# Designing a minibinder against a DUF695 domain-containing protein

Our target was a DUF695 domain-containing protein from Bacteroidota.

Target sequence: MNQEKYAVDIDNTTQVYEFVSVGSKGAIQKLVQYTPLDENREFFNLGFGDKDPVSGKLNDLTVTNNGDTQKILATVADTVLHFTARYPDVWVFATGSTPARTRLYRMGITNHLNEIENKFEVLGLTNDGWQSFETGINYEAFLVKRKS

Starting binder: GMEEDIRKVVEKYADKIIELFEKYGDDNVDPDDVLEIMFDFVDELLEVVEKYEGSSPSMELFDDIMFEVADDPDLSLEVVLKYMKQIVDKLLQ

Co-folded model of the target and the binder:
Amino acid sequence: MNQEKYAVDIDNTTQVYEFVSVGSKGAIQKLVQYTPLDENREFFNLGFGDKDPVSGKLNDLTVTNNGDTQKILATVADTVLHFTARYPDVWVFATGSTPARTRLYRMGITNHLNEIENKFEVLGLTNDGWQSFETGINYEAFLVKRKS
Amino acid sequence: GMEEDIRKVVEKYADKIIELFEKYGDDNVDPDDVLEIMFDFVDELLEVVEKYEGSSPSMELFDDIMFEVADDPDLSLEVVLKYMKQIVDKLLQ
Repeated sequence: MNQEKYAVDIDNTTQVYEFVSVGSKGAIQKLVQYTPLDENREFFNLGFGDKDPVSGKLNDLTVTNNGDTQKILATVADTVLHFTARYPDVWVFATGSTPARTRLYRMGITNHLNEIENKFEVLGLTNDGWQSFETGINYEAFLVKRKS
Repeated sequence: GMEEDIRKVVEKYADKIIELFEKYGDDNVDPDDVLEIMFDFVDELLEVVEKYEGSSPSMELFDDIMFEVADDPDLSLEVVLKYMKQIVDKLLQ
């Protein structure tokens, strides 16, 4: 199933992605930002949220819901493809800003699982630690990496 | 039994949804607050089924409905209660 997505603007480092969500709350500037979690830059955090209109920085305390959840999920997934094409040897760590948003990530992964598993190793975090992603399991976080 | 416990869960979460919309009004309810309540509703329904049957359907049985909730531009009390009914109907099929 083809999923509609927003056009993104990409920074020079291929780590910051900007787009405009258009929906019930009007036009809302959004950021996806990849930042290193470790000194060796083997793990990156995927941060997603509203772009602060004054500072221009990611506001990870607030994600304005514009009623365009599936289009946003498709857009964020596209940034993962782009980021990992540029940096193919890294793990991307992702969680939603709320438990409901994390569940939406699981639902998005499930909807596209065959395509995703062809390109990525996907892990999900449970109370017992990280495991290979399985449908029907609620995870607290995700790690994704391009397959060789 | 199981039908009575399902009815109690429905009443509990219907009350939560009613309280949310009464507090903020249809135009001011945050869809994320609705989603949190609705995911908790599904979780508790599945817990009831597991209690009586030893297993439950996968939570993914309800994903299409939950995406509809997440994408609905016109959430109102009546609309959300209809989504809750769809979830119960699907569980009991």

Every structure and outcome here was computed, and none has been checked by experiment.

## 1. P31V

P31V, compared with the starting design, was predicted to preserve affinity for the target. In the binder's second helix, Pro31 rested against Asn65 in a target loop, and valine did the same. Apparently either small nonpolar side chain would serve, and the start remained the running best.

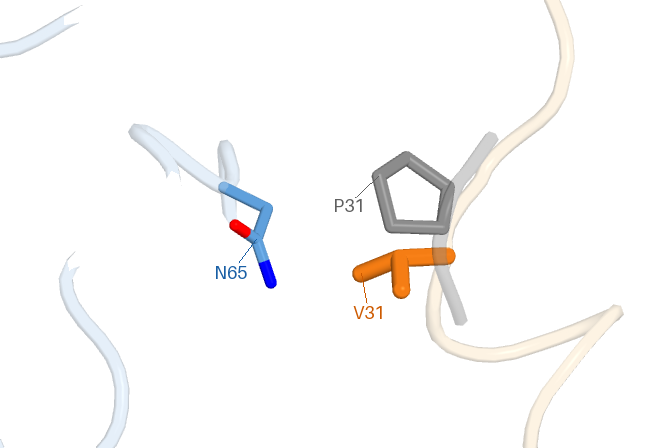
P31V beside the target's Asn65, with the old side chain in gray, the new one in orange and target residues in blue. Throughout, dashed lines are the polar contacts of just the one model drawn; the text goes by what most predictions agree on, which may be fewer bonds.

## 2. S76T/V79K

So, the S76T/V79K candidate versus the running best: it was predicted to bind tighter. Position 76 lay in a binder loop and 79 in the fourth helix, and neither held a steady target contact before or after. The binder's Glu60 even lost its salt bridge to the target's Arg106. The contacts did not explain the gain, but both changes were carried forward.

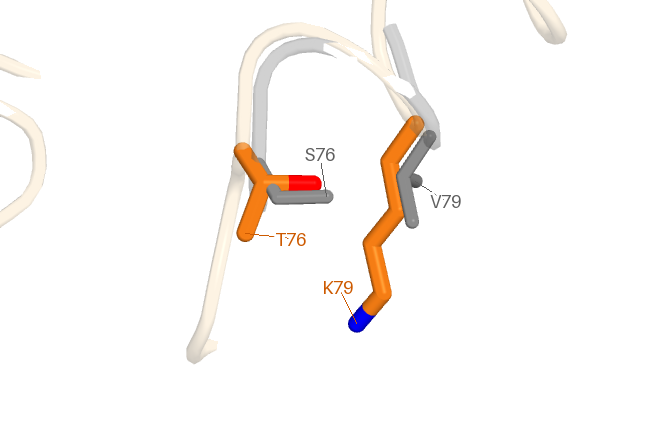
S76T/V79K, with no target residue near enough to draw.

## 3. E36L

After E36L, predicted affinity was about the same. Glu36, in the binder's second helix, lay against the target's Pro99 and Ala100 and hydrogen-bonded to the Ala100 backbone. Leucine could not make that bond and only grazed both residues. Gains elsewhere may have compensated, including a hydrogen bond from the binder's Asp32 to the target's Thr98 and the return of the Glu60 salt bridge. Glu36 stayed.

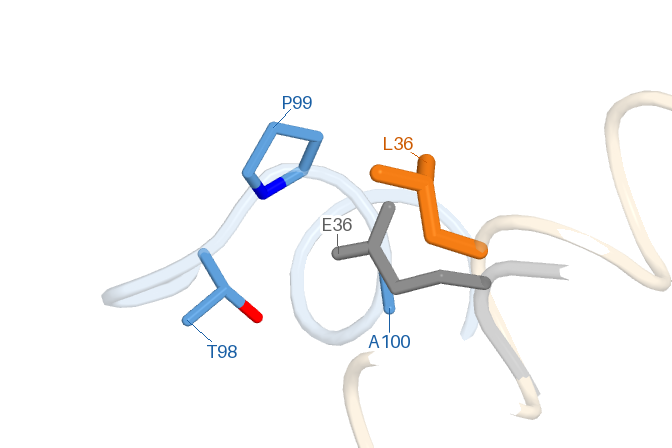
E36L near the target's Thr98, Pro99 and Ala100.

## 4. E36D/D63M

On this prediction, E36D/D63M would make binding much weaker. The shorter Asp36 kept the bond to the target's Ala100 but no longer reached Pro99. In the binder's third helix, Met63 gave up aspartate's salt bridge to the target's Arg106 and lay against Met107 and Asn111. The binder's Met59 also left the target loop from Gly136 to Asn138. Since position 36 had tolerated leucine, the lost charge at 63 was my main suspect, though it was never tested alone. Both changes were dropped.

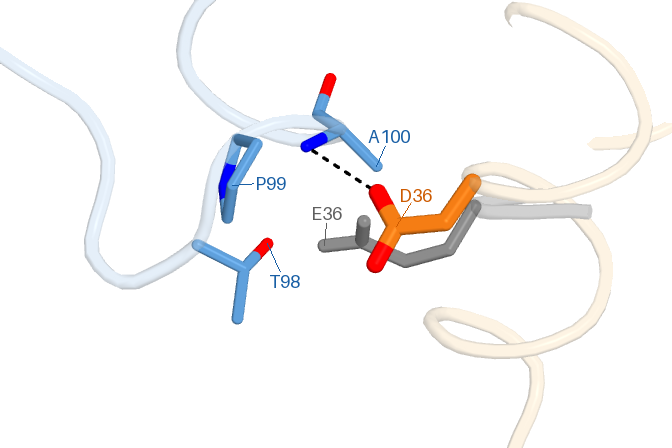
E36D near the target's Thr98, Pro99 and Ala100.

## 5. F67V

With F67V, the binder was expected to bind far less tightly. Phe67, in its third helix, had spread its ring over the target's Gln70, Leu73 and Met107. With valine, the binder could not be placed reliably, so there were no new contacts to read. Presumably the small side chain could not fill the space between those target helices. Phe67 stayed.

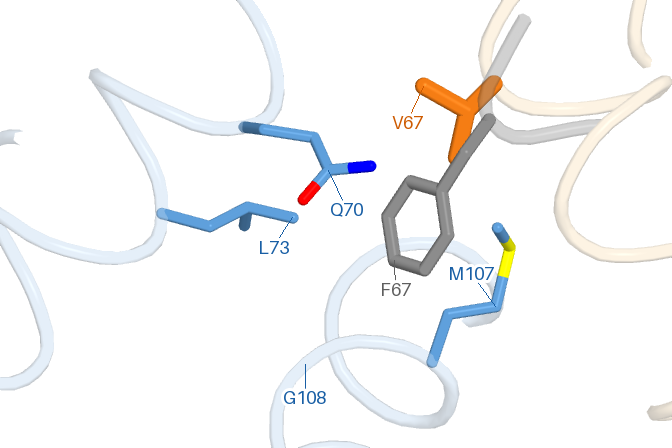
F67V among the target's Gln70, Leu73, Met107 and Gly108.

## 6. S58K

Introducing S58K raised the binder's predicted affinity. From the loop before the third helix, Ser58 had only brushed the target's Gly136. Lysine hydrogen-bonded to Thr135 and lay along both Thr135 and Gly136, while the binder's Glu60 regained its salt bridge to Arg106. A long side chain with a donor at its tip seemed well suited to reaching this target loop. The candidate became the running best.

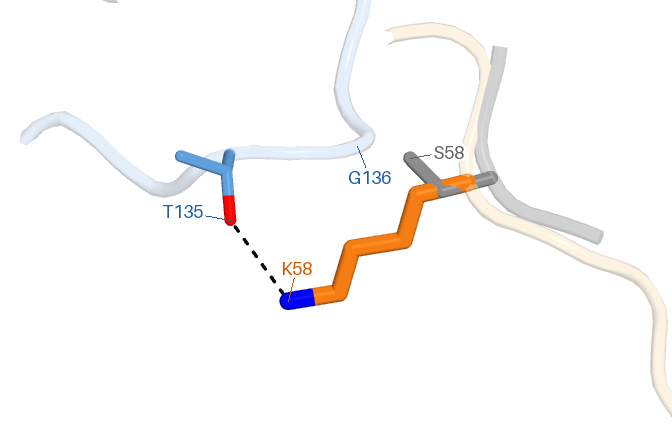
S58K beside the target's Thr135 and Gly136.

## 7. M66D

M66D, compared with the running best, was predicted to reduce affinity. Met66, in the binder's third helix, leaned on the target's Met107, and aspartate still touched it. The likely cost was chemical, since a carboxylate gives up water when buried and a methionine offers little in return. Met66 was kept.

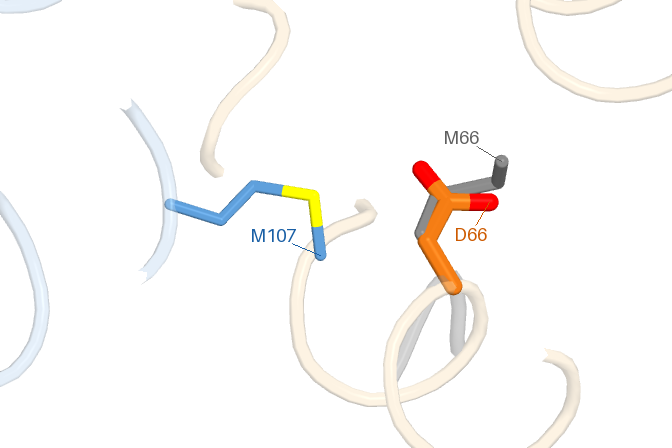
M66D next to the target's Met107.

## 8. D40Q/M59N

The D40Q/M59N candidate came out weaker than the running best in predicted binding. In the binder's second helix, Asp40 had been at the edge of the target's Arg103, and glutamine found no lasting contact. In the third, Met59 had nestled against the target's Arg106, Gly136, Ile137 and Asn138. Asparagine hydrogen-bonded to Arg106 and Asn138 and still touched Gly136, but lost Ile137. Perhaps those bonds could not replace methionine's broad surface, though the lost charge at 40 may also have mattered. Neither change was kept.

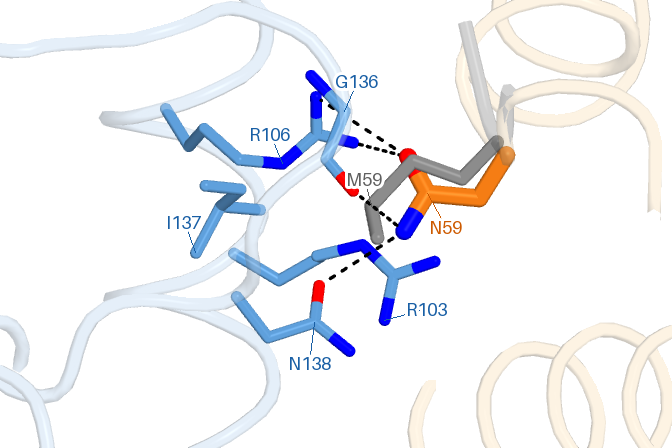
M59N among the target's Arg103, Arg106, Gly136, Ile137 and Asn138.

## 9. M66F

After M66F, predicted affinity was much lower. Phenylalanine met the target's Met107 as methionine had, but the binder's Lys58 no longer lay along Thr135 and Gly136. The rigid ring may have nudged the binder out of position. Taken with aspartate, this suggested that position 66 needed flexibility as well as nonpolar character, and methionine stayed.

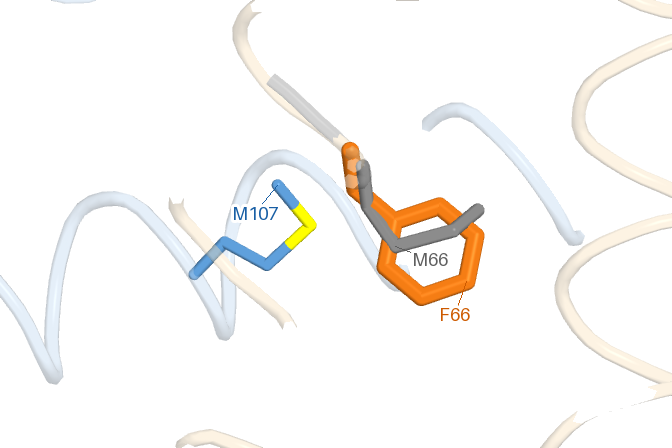
M66F next to the target's Met107.

## 10. D32L/A70S

On this prediction, D32L/A70S would leave binding about the same. Leu32, in the binder's second helix, still touched the target's Arg101 but lacked aspartate's salt bridge. In the third helix, Ser70 reproduced alanine's contact with the target's Thr69, including a hydrogen bond made through the binder's backbone. Unless the two effects cancelled, that salt bridge contributed little. The running best was unchanged.

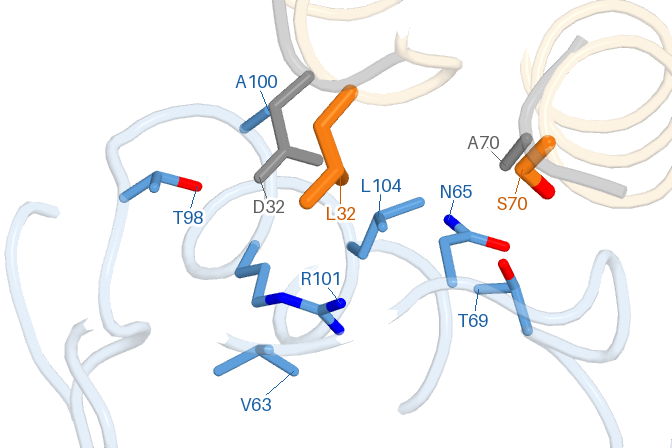
D32L/A70S with nearby target residues, including Asn65, Thr69 and Arg101.

## 11. E60Y

With E60Y, the binder was expected to bind less tightly. Glu60, in its third helix, had paired with the target's Arg106 and hydrogen-bonded to the Gly136 backbone. Tyrosine lay against Thr110, Thr135 and Gly136 but made neither bond, and the binder's Lys58 lost its hold on that loop. The bulky, uncharged ring probably disrupted this whole polar cluster, so we kept Glu60.

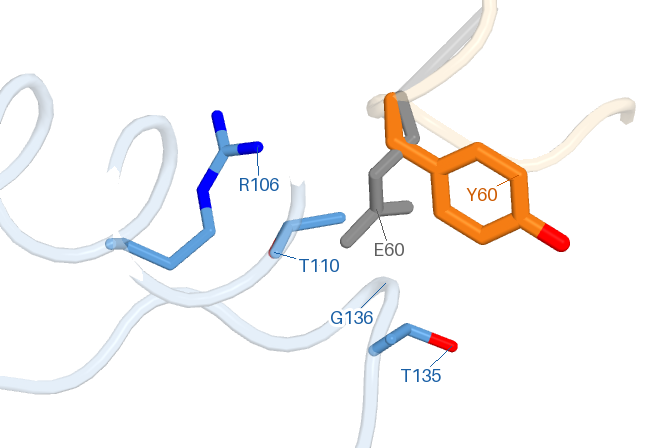
E60Y among the target's Arg106, Thr110, Thr135 and Gly136.

## 12. D32G/F67W

Introducing D32G/F67W raised predicted affinity. The binder's Gly32 gave up the salt bridge to the target's Arg101 and only skimmed Ala100. Trp67 kept phenylalanine's contacts with the target's Gln70, Leu73 and Met107 and extended to Gly108 and Asn111. Fuller coverage by the larger ring would fit the result with valine, although glycine's share could not be separated. Both changes joined the running best.

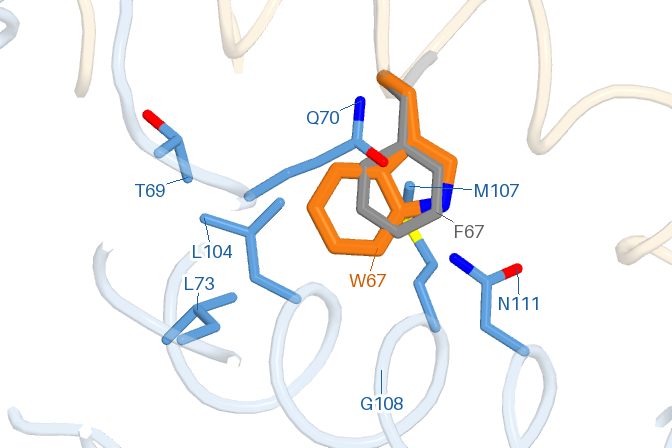
F67W among target residues including Gln70, Leu73, Met107, Gly108 and Asn111.

## 13. E36L/E60R

E36L/E60R, compared with the running best, was predicted to reduce affinity sharply. The binder's Leu36 touched only the target's Pro99, losing the bond to Ala100. Arg60 touched only Thr110, losing glutamate's bonds to Arg106 and Gly136, and the binder's Lys58 lost its bond to Thr135. E36L alone had been neutral in an earlier design, so the likelier cause was a positive charge placed near the target's Arg106. Both changes were discarded.

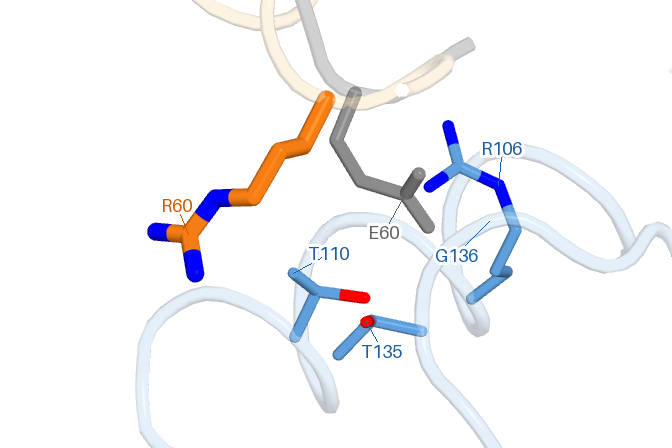
E60R near the target's Arg106, Thr110, Thr135 and Gly136.

## 14. F39D/M59D

And F39D/M59D versus the running best: the candidate was predicted to bind weaker. Phe39, in the binder's second helix, had covered the target's Ala100, Arg103 and Met107. Asp39 formed a salt bridge with Arg103 but left Met107. The binder's Asp59 paired with Arg103 and Arg106 but lost methionine's contacts with Ile137 and Asn138, while Glu60 lost its own bridge. The new charge pairs apparently did not repay the lost nonpolar surface, and neither change was kept.

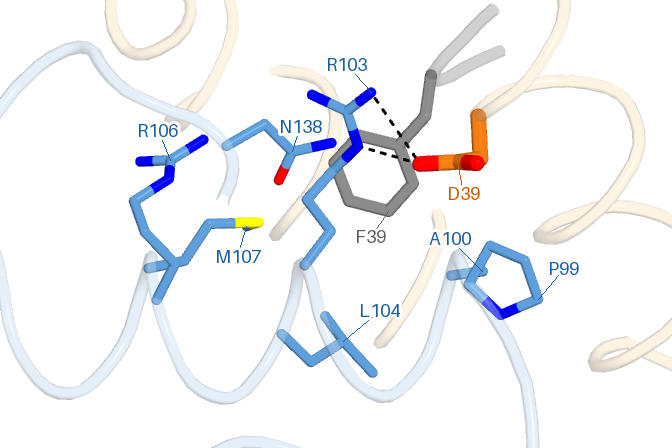
F39D among target residues including Pro99, Ala100, Arg103 and Met107.

## 15. E36S/K58R

After E36S/K58R, predicted affinity was lower. The binder's Ser36 hardly reached the target's Ala100 and made no bond to it. Arg58 hydrogen-bonded to the target's Thr135, including its backbone, but did not lie along Thr135 and Gly136 as lysine had. Either loss could have been responsible, and both changes were dropped.

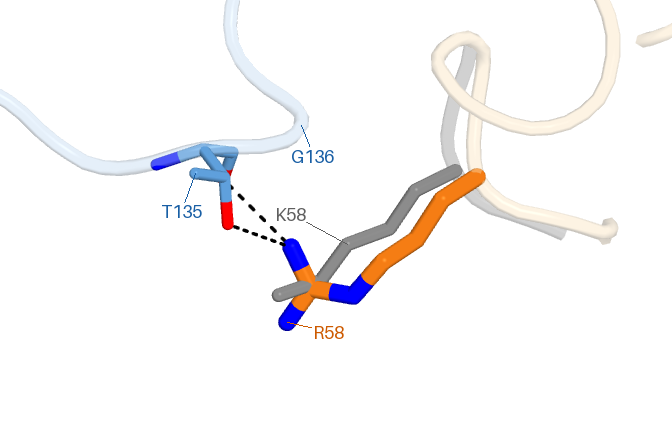
K58R beside the target's Thr135 and Gly136.

## 16. E36R/A70D

On this prediction, E36R/A70D would make binding much weaker. The binder's Glu36 had bonded to the target's Ala100, and its Ala70 had sat against Thr69, with backbone hydrogen bonds to Asn65 and Thr69. The candidate had no dependable binding position, so I could only infer a cause. Arg36 may have been repelled by the target's arginines, or Asp70 may have crowded a site that had accepted alanine and serine. Neither was kept.

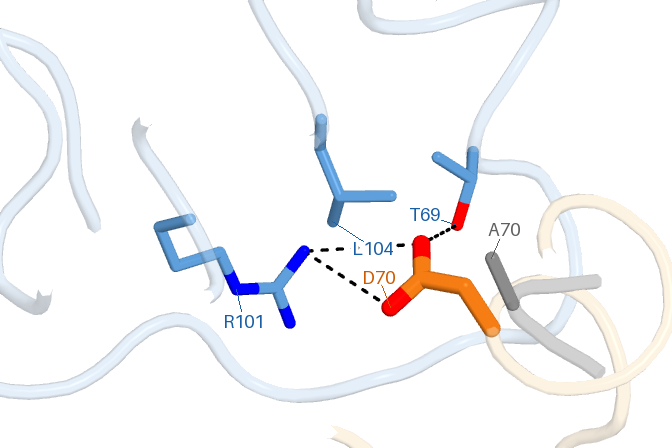
A70D near the target's Thr69, Arg101 and Leu104.

## What this target wants from a binder

The best design was candidate 12, carrying D32G/S58K/F67W/S76T/V79K. It had a confidently modelled interface and was predicted to bind far more tightly than the start.

Final binder: GMEEDIRKVVEKYADKIIELFEKYGDDNVDPGDVLEIMFDFVDELLEVVEKYEGSSPKMELFDDIMWEVADDPDLTLEKVLKYMKQIVDKLLQ

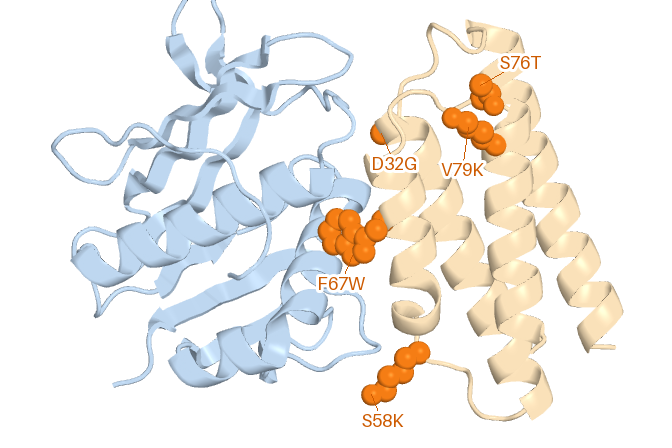
The final complex, with the target in pale blue, the binder in pale orange and side chains that differ from the start as orange spheres.

The predictions favored a nonpolar center around the target's Met107, with a large aromatic at binder position 67, a flexible methionine at 66 and phenylalanine at 39. Beside it, the binder's Met59 and Lys58 held the target loop from Thr135 to Asn138. Acidic side chains completed the interface: the binder's Asp40 and Asp43 faced the target's Arg103, and its Glu60 and Asp63 faced Arg106. A small residue at 70 appeared to suit the close approach to the target's Thr69, while positions 31 and 32 were more forgiving, and 36 accepted leucine as well as glutamate.

The predictions argued against shrinking 67, putting a charge or a ring at 66, or replacing Glu60 with tyrosine or arginine. Paired changes also cautioned against removing the charge at 63 or trading nonpolar surface at 39 and 59 for polar bonds, even when those bonds formed.